Designing an antibody against phage polarity suppression protein

The antibody Fv covers a helical surface of phage polarity suppression protein from Enterobacteriaceae, where a tryptophan and a valine lie among polar and charged side chains. All structures and binding effects here are computed predictions, not measurements.

Target sequence: QQAFDTCQNNKAAWLQRKNELAAAEQEYLRLQSGEGRNVSRLDELRNIIEVRKWQVNQAAGRYIRSHEAVQHISIRDRLNDFMQQHDTALAAALAPEL

Starting antibody: VH: QVQLQESGPGLVKPSETLSLTCTVSGGSVSSSDYFWGWIRQPPGKGLEWIGSIYSGKALMYNPSLKSRVTISVDTSKNQFSLKMNSMTAADTAVYYCARDIDRRDLPPGETIPDAFAYWGQGTLVTVSS VL: QSALTQPPSVSGAPGQRVAISCTGSSAYIGEGGYVHWYQQLPRTAPKLLIYGNSKRPSGVPDRFSGSQSGTSASLVITGLQPEDEADYFCQSFDDDTVDGVFGTGTKVTVL

Predicted structure:
Amino acid sequence: QQAFDTCQNNKAAWLQRKNELAAAEQEYLRLQSGEGRNVSRLDELRNIIEVRKWQVNQAAGRYIRSHEAVQHISIRDRLNDFMQQHDTALAAALAPEL
Amino acid sequence: QVQLQESGPGLVKPSETLSLTCTVSGGSVSSSDYFWGWIRQPPGKGLEWIGSIYSGKALMYNPSLKSRVTISVDTSKNQFSLKMNSMTAADTAVYYCARDIDRRDLPPGETIPDAFAYWGQGTLVTVSS
Amino acid sequence: QSALTQPPSVSGAPGQRVAISCTGSSAYIGEGGYVHWYQQLPRTAPKLLIYGNSKRPSGVPDRFSGSQSGTSASLVITGLQPEDEADYFCQSFDDDTVDGVFGTGTKVTVL
Repeated sequence: QQAFDTCQNNKAAWLQRKNELAAAEQEYLRLQSGEGRNVSRLDELRNIIEVRKWQVNQAAGRYIRSHEAVQHISIRDRLNDFMQQHDTALAAALAPEL
Repeated sequence: QVQLQESGPGLVKPSETLSLTCTVSGGSVSSSDYFWGWIRQPPGKGLEWIGSIYSGKALMYNPSLKSRVTISVDTSKNQFSLKMNSMTAADTAVYYCARDIDRRDLPPGETIPDAFAYWGQGTLVTVSS
Repeated sequence: QSALTQPPSVSGAPGQRVAISCTGSSAYIGEGGYVHWYQQLPRTAPKLLIYGNSKRPSGVPDRFSGSQSGTSASLVITGLQPEDEADYFCQSFDDDTVDGVFGTGTKVTVL
């Protein structure tokens, strides 16, 4: 019961991190195409995007580990579920580490 | 085996900028998925994380120090550096550079960045008039 | 720093068991993150002792163990030896605020 609640919370946190990453990427594109490019702000947003990517990876890891605890799901099933919920490049990069 | 060594001045005047460099050997500062950090310790006191660079790309700073800290990487010299503006007596400390745990010590699929397994010997920086 | 609190000191005789607590908010312990532990001998750099709440790096004796429950983590030293006299720090990272925090530190004295 505790493990199920933890898994659901971790899934929600992972999805929120993906939304935050997308928001930062949208802001980058808006400033890149907007009036008067600001190189300093674009470089700052580049770093924010990289930090958001790191945050998504951390949340994904927590979700995967707590998902295994809930249902005794095999590593193969966990990896397959993860790949369906992440872009192909990220999932491929994580698979050798799992 | 990766080794880290801090270098820089041992004495800094108040209001001036501290500049420290960490030279890495036995590994590459640009290796992906490694967390490279700066940590300090005032004499007789505890440890304080200053900031890190992850995968040579993501700069992360202690929120209380962020306004005056810059971390940078020089891949051609295999170094990463710390600049800290507006030094005061409260900034007197031993400064360490460090890298996270060796991937050979991690279970497959485990990502635990910021567990600093490799440390330099530390360099004392004194801020004095 | 006040986010991760440790007792200032603990002591034990050789061969005994000592435990060091690390308490904080859920952002740092439990769902919020992993707790790492460091040993610092006098005038030396910290040495990673435990990572990810309970894992030991190669070369760390199995008499050192870590655990986590609720918003508390614990480092246990069994079979206490004179060379274990050192400062011990817990550490965690809040990946929401991107804030790494070391605990207040515990001095272990071997009687």

Numbering runs sequentially along each chain. At the outset, heavy-chain CDR-H2 meets target N47, E50 and V51, the light-chain loops reach target R17, R62 and R65, and both chains touch target W54. Each trial is compared with the parent, the best design so far, and its mutations are dropped unless it becomes the new parent.

Trial 1. What follows from heavy-chain R to F at position 103, with light-chain F to Q at position 93 and D to E at position 96?

Prediction: The variant greatly underperforms in silico. In the parent, heavy-chain R103 has no stable contact, light-chain F93 rests against target W54, and light-chain D96 forms a salt bridge with target R17. Losing the aromatic ring may matter, but the variant cannot be placed reliably and no mutation is isolated.

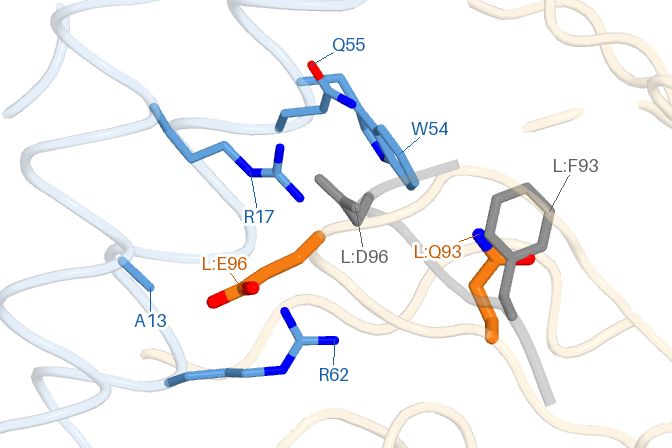
Light-chain D96E and F93Q, overlaid on the parent's pose near target R17, W54 and Q55, with old side chains gray, new ones orange and target residues blue. Dashes in these pictures mark polar contacts in a single prediction; some don't hold up in repeat predictions, and the text doesn't count them.

Trial 2. What about heavy-chain Y to R at position 54 and P to E at position 107, with light-chain F to L at position 93?

Prediction: This design is predicted to bind far worse. Heavy-chain P107 has no lasting contact, but both replaced aromatic rings adjoin target W54. Their loss is a plausible cause, though the new arrangement is uncertain.

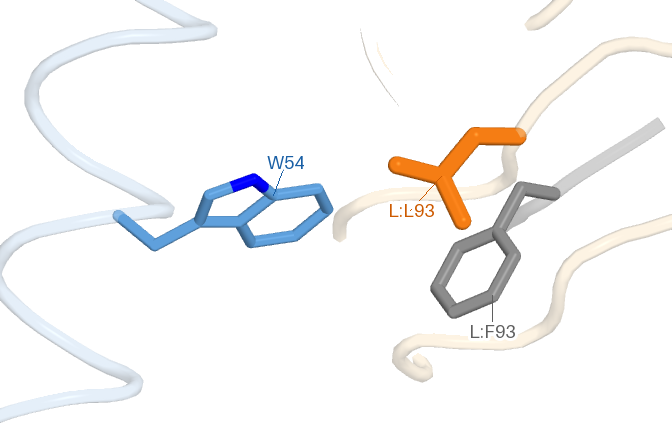
Light-chain F93L beside target W54.

Trial 3. How does heavy-chain A to D at position 58 fare?

Prediction: The modelled interface deteriorates sharply. The CDR-H2 alanine sits against target E50 and V51. Aspartate's contacts cannot be assigned, but a larger, negative side chain probably suits that tight, acidic spot poorly.

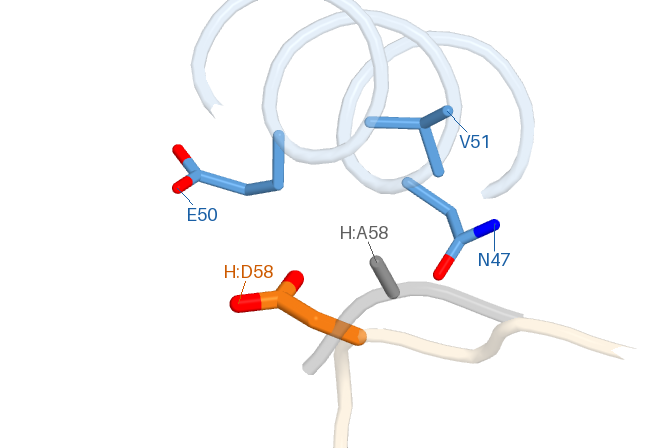
Heavy-chain A58D near target N47, E50 and V51.

Trial 4. What does heavy-chain M to L at position 60 do?

Prediction: Computed binding is about the same. Both side chains reach target W54 from CDR-H2, so leucine seems to supply a similar nonpolar surface.

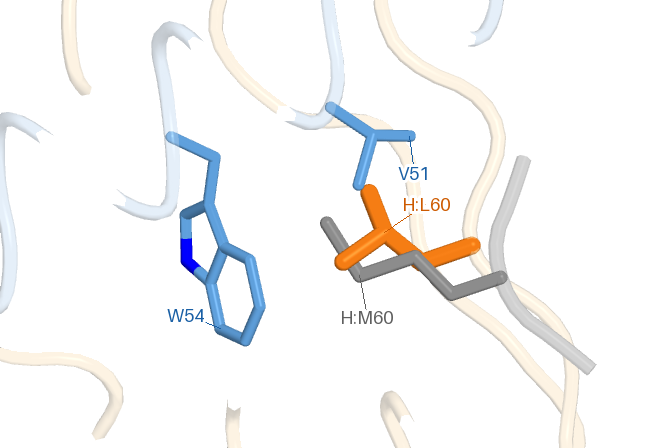
Heavy-chain M60L with target V51 and W54.

Trial 5. What happens with light-chain D to W at position 95?

Prediction: The variant roughly matches the parent in silico. The pose shifts, and this CDR-L3 residue loses its salt bridges to target R17 and R62. Tryptophan lies against R62 and still touches target W54 and Q58, so added packing may offset the lost charge pairing.

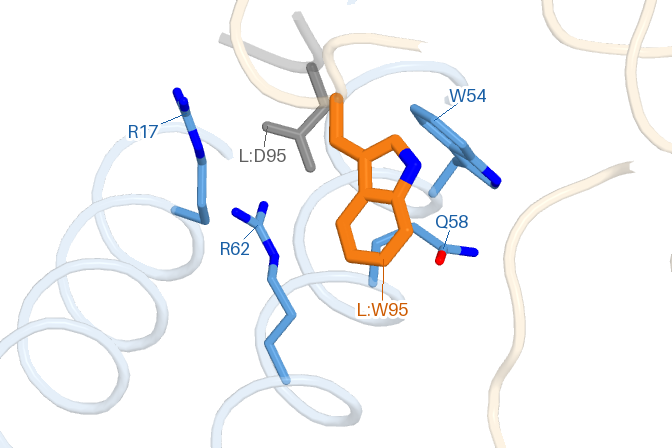
Light-chain D95W among target R17, W54, Q58 and R62.

Trial 6. What comes of heavy-chain M to F at position 60?

Prediction: The design is predicted to bind more tightly and becomes the parent. Methionine touches only target W54, whereas phenylalanine also reaches target V51, suggesting that the ring covers this hydrophobic patch more fully. The pose shifts: heavy-chain L59 settles against target N47, while light-chain Y34 loses its packing with target R65.

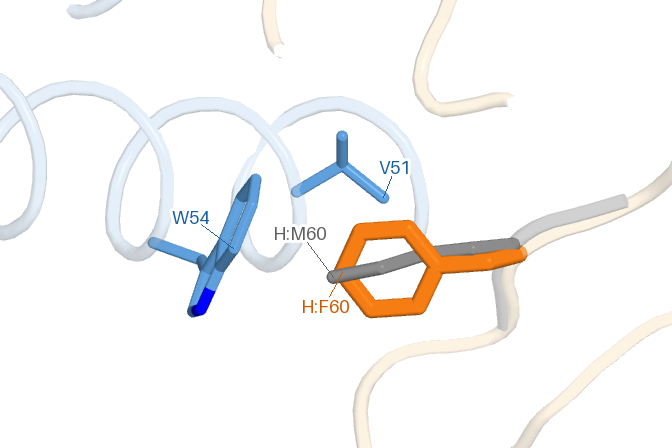
Heavy-chain M60F with target V51 and W54.

Trial 7. How does heavy-chain F to A at position 35 compare?

Prediction: It is predicted to bind much more weakly. In the parent, this CDR-H1 ring leans on target W54. Alanine makes no stable contact and probably leaves a gap. A backbone hydrogen bond from heavy-chain K57 to target R46 also disappears.

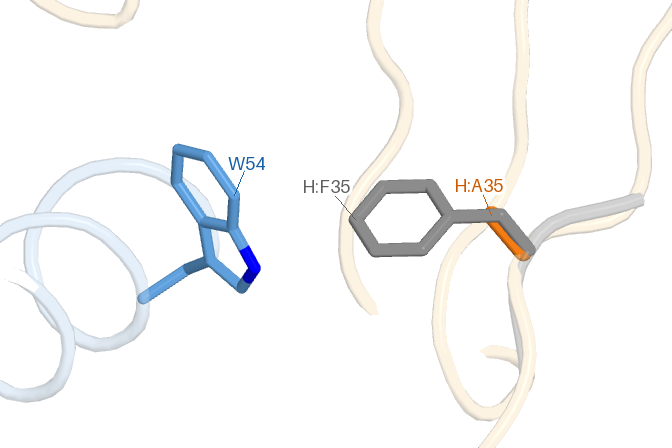
Heavy-chain F35A beside target W54.

Trial 8. What about heavy-chain E to Q at position 110?

Prediction: The modelled interface holds about level. The CDR-H3 glutamate only grazes target R65, while glutamine hydrogen-bonds to it. That bond may be worth little because it competes with water.

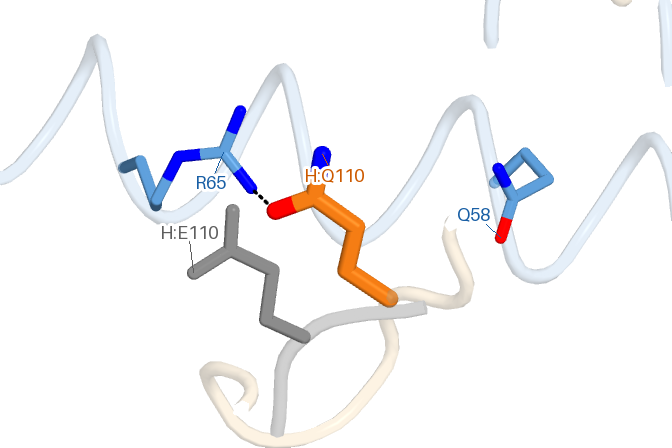
Heavy-chain E110Q near target Q58 and R65.

Trial 9. What does heavy-chain L to K at position 59 do?

Prediction: Expected binding hardly changes. Lysine preserves both the packing and the backbone hydrogen bond with target N47, which may explain the tolerance. Elsewhere, a backbone hydrogen bond to target R65 appears, while those to target R46 and R17 vanish.

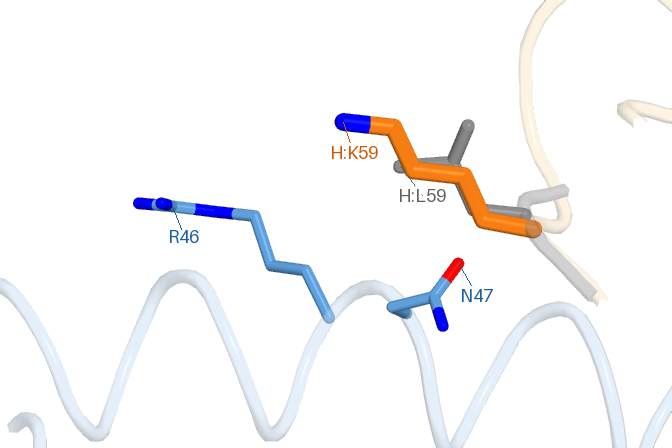
Heavy-chain L59K beside target R46 and N47.

Trial 10. What follows from heavy-chain Y to H at position 54, K to L at position 57 and L to D at position 59?

Prediction: The combination underperforms by a wide margin in silico. The parent's CDR-H2 residues touch target W54, E50 and N47, respectively, but the variant's placement is unreliable. Removing a positive charge and adding a negative one near E50 may hurt, as may shrinking the ring beside W54.

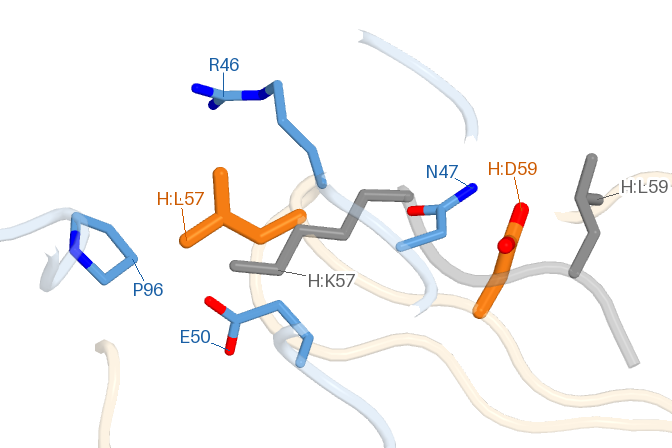
Heavy-chain K57L and L59D near target R46, N47 and E50.

Trial 11. What comes of heavy-chain D to M at position 114, with light-chain G to N at position 32 and D to E at position 95?

Prediction: This variant outperforms the parent in silico and replaces it. In CDR-L1, light-chain N32 keeps glycine's backbone hydrogen bond to target R62, adding a side-chain hydrogen bond and packing there. Light-chain E95 retains the salt bridge to R62 and the backbone bond to target Q55, but loses the one to target R17. It also hydrogen-bonds to target Q58 and rests against Q58 and W54. Heavy-chain position 114 has no stable contact before or after. The longer polar side chains plausibly help, but individual contributions cannot be separated.

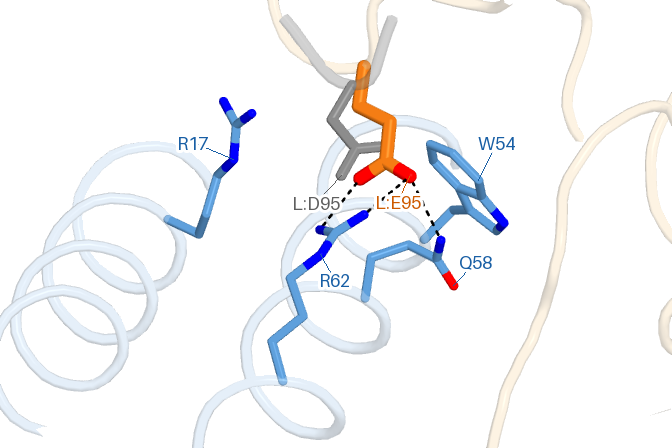
Light-chain D95E among target R17, W54, Q58 and R62.

Trial 12. What happens with heavy-chain A to N at position 58 and T to Q at position 111, plus light-chain D to W at position 96?

Prediction: The modelled interface deteriorates. Heavy-chain N58 adds a hydrogen bond to the backbone of target E50. Heavy-chain Q111 keeps a backbone bond to target Q58 but loses threonine's packing. Light-chain W96 trades the salt bridge with target R17 for broad contact with target R17, Q55, Q58 and A59. The gains apparently fail to repay the losses.

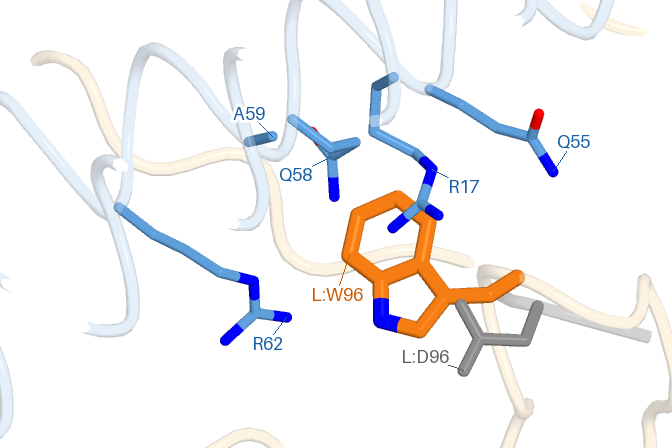
Light-chain D96W near target R17, Q55, Q58 and A59.

Trial 13. How does heavy-chain P to T at position 113 fare?

Prediction: It is predicted to bind about equally well. Threonine maintains proline's contact with target W54. Nearby in CDR-H3, E110 gains a salt bridge to target R65 and T111 meets target G61 and R62. The contacts do not explain why these additions bring no benefit.

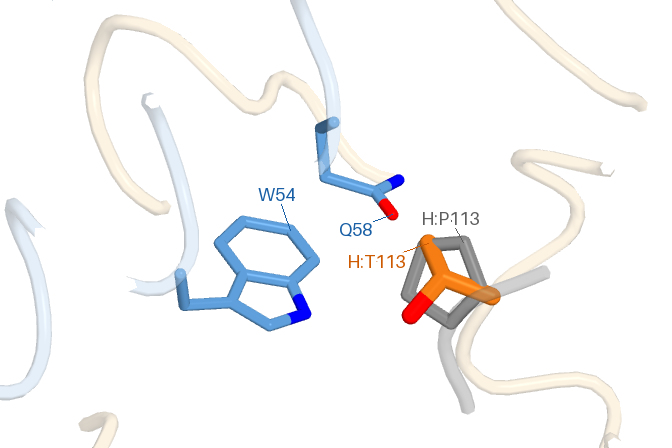
Heavy-chain P113T with target W54 and Q58.

Trial 14. What about heavy-chain A to L at position 117?

Prediction: Performance in silico is essentially unchanged. Neither residue engages the target consistently, so this CDR-H3 position probably lies outside the interface.

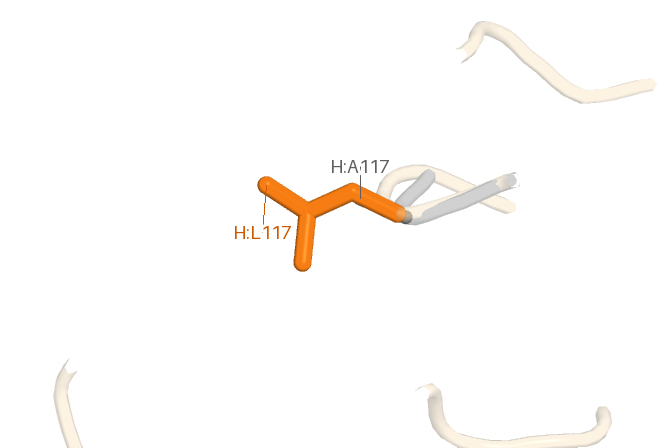
Heavy-chain A117L, with no target residue close enough to draw.

Trial 15. What follows from heavy-chain F to T at position 35 and F to I at position 60, with light-chain D to N at position 96?

Prediction: The design is predicted to bind far worse. Both heavy-chain positions lose touch with target W54, although I60 still meets target V51 and heavy-chain A58 now joins it. Light-chain N96 offers target R17 a hydrogen bond in place of a salt bridge. Each mutation could contribute, though trial 7 suggests that losing the ring at position 35 may be enough.

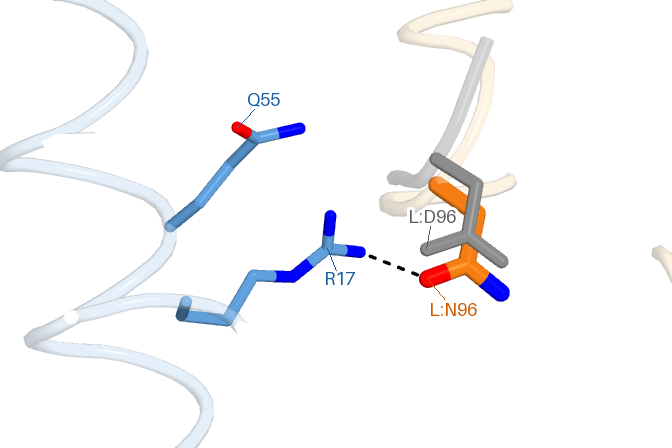
Light-chain D96N beside target R17 and Q55.

The best design overall comes from trial 11 and carries heavy-chain F60 and M114 with light-chain N32 and E95. It is predicted to bind far better than the starting antibody, with moderate confidence in its modelled interface.

Final antibody: VH: QVQLQESGPGLVKPSETLSLTCTVSGGSVSSSDYFWGWIRQPPGKGLEWIGSIYSGKALFYNPSLKSRVTISVDTSKNQFSLKMNSMTAADTAVYYCARDIDRRDLPPGETIPMAFAYWGQGTLVTVSS VL: QSALTQPPSVSGAPGQRVAISCTGSSAYIGENGYVHWYQQLPRTAPKLLIYGNSKRPSGVPDRFSGSQSGTSASLVITGLQPEDEADYFCQSFDEDTVDGVFGTGTKVTVL

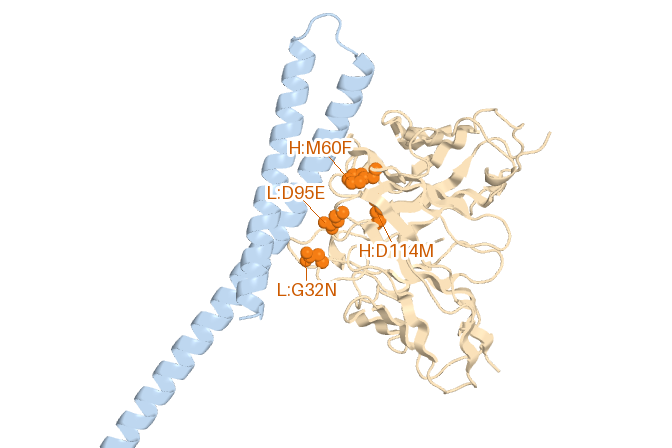
The final complex, with the target pale blue, the antibody pale orange and side chains that differ from the start as orange spheres.

The predictions favor enclosing target W54 with aromatic side chains. The clearest evidence is for heavy-chain F35 and F60, the latter also covering target V51. Support for heavy-chain Y54 and light-chain F93 comes only from combined mutations, while heavy-chain position 113 accepts proline or threonine.

Around that core, the favored design meets target R62 with light-chain N32 and E95, target R17 with acidic light-chain D96, and target Q58 with light-chain E95 and heavy-chain T111, though none of these choices is isolated. Near target E50, the predictions favor a small, neutral residue at heavy-chain position 58. They argue against adding negative charge there, removing rings around W54, or assuming that extra contacts alone mean tighter binding.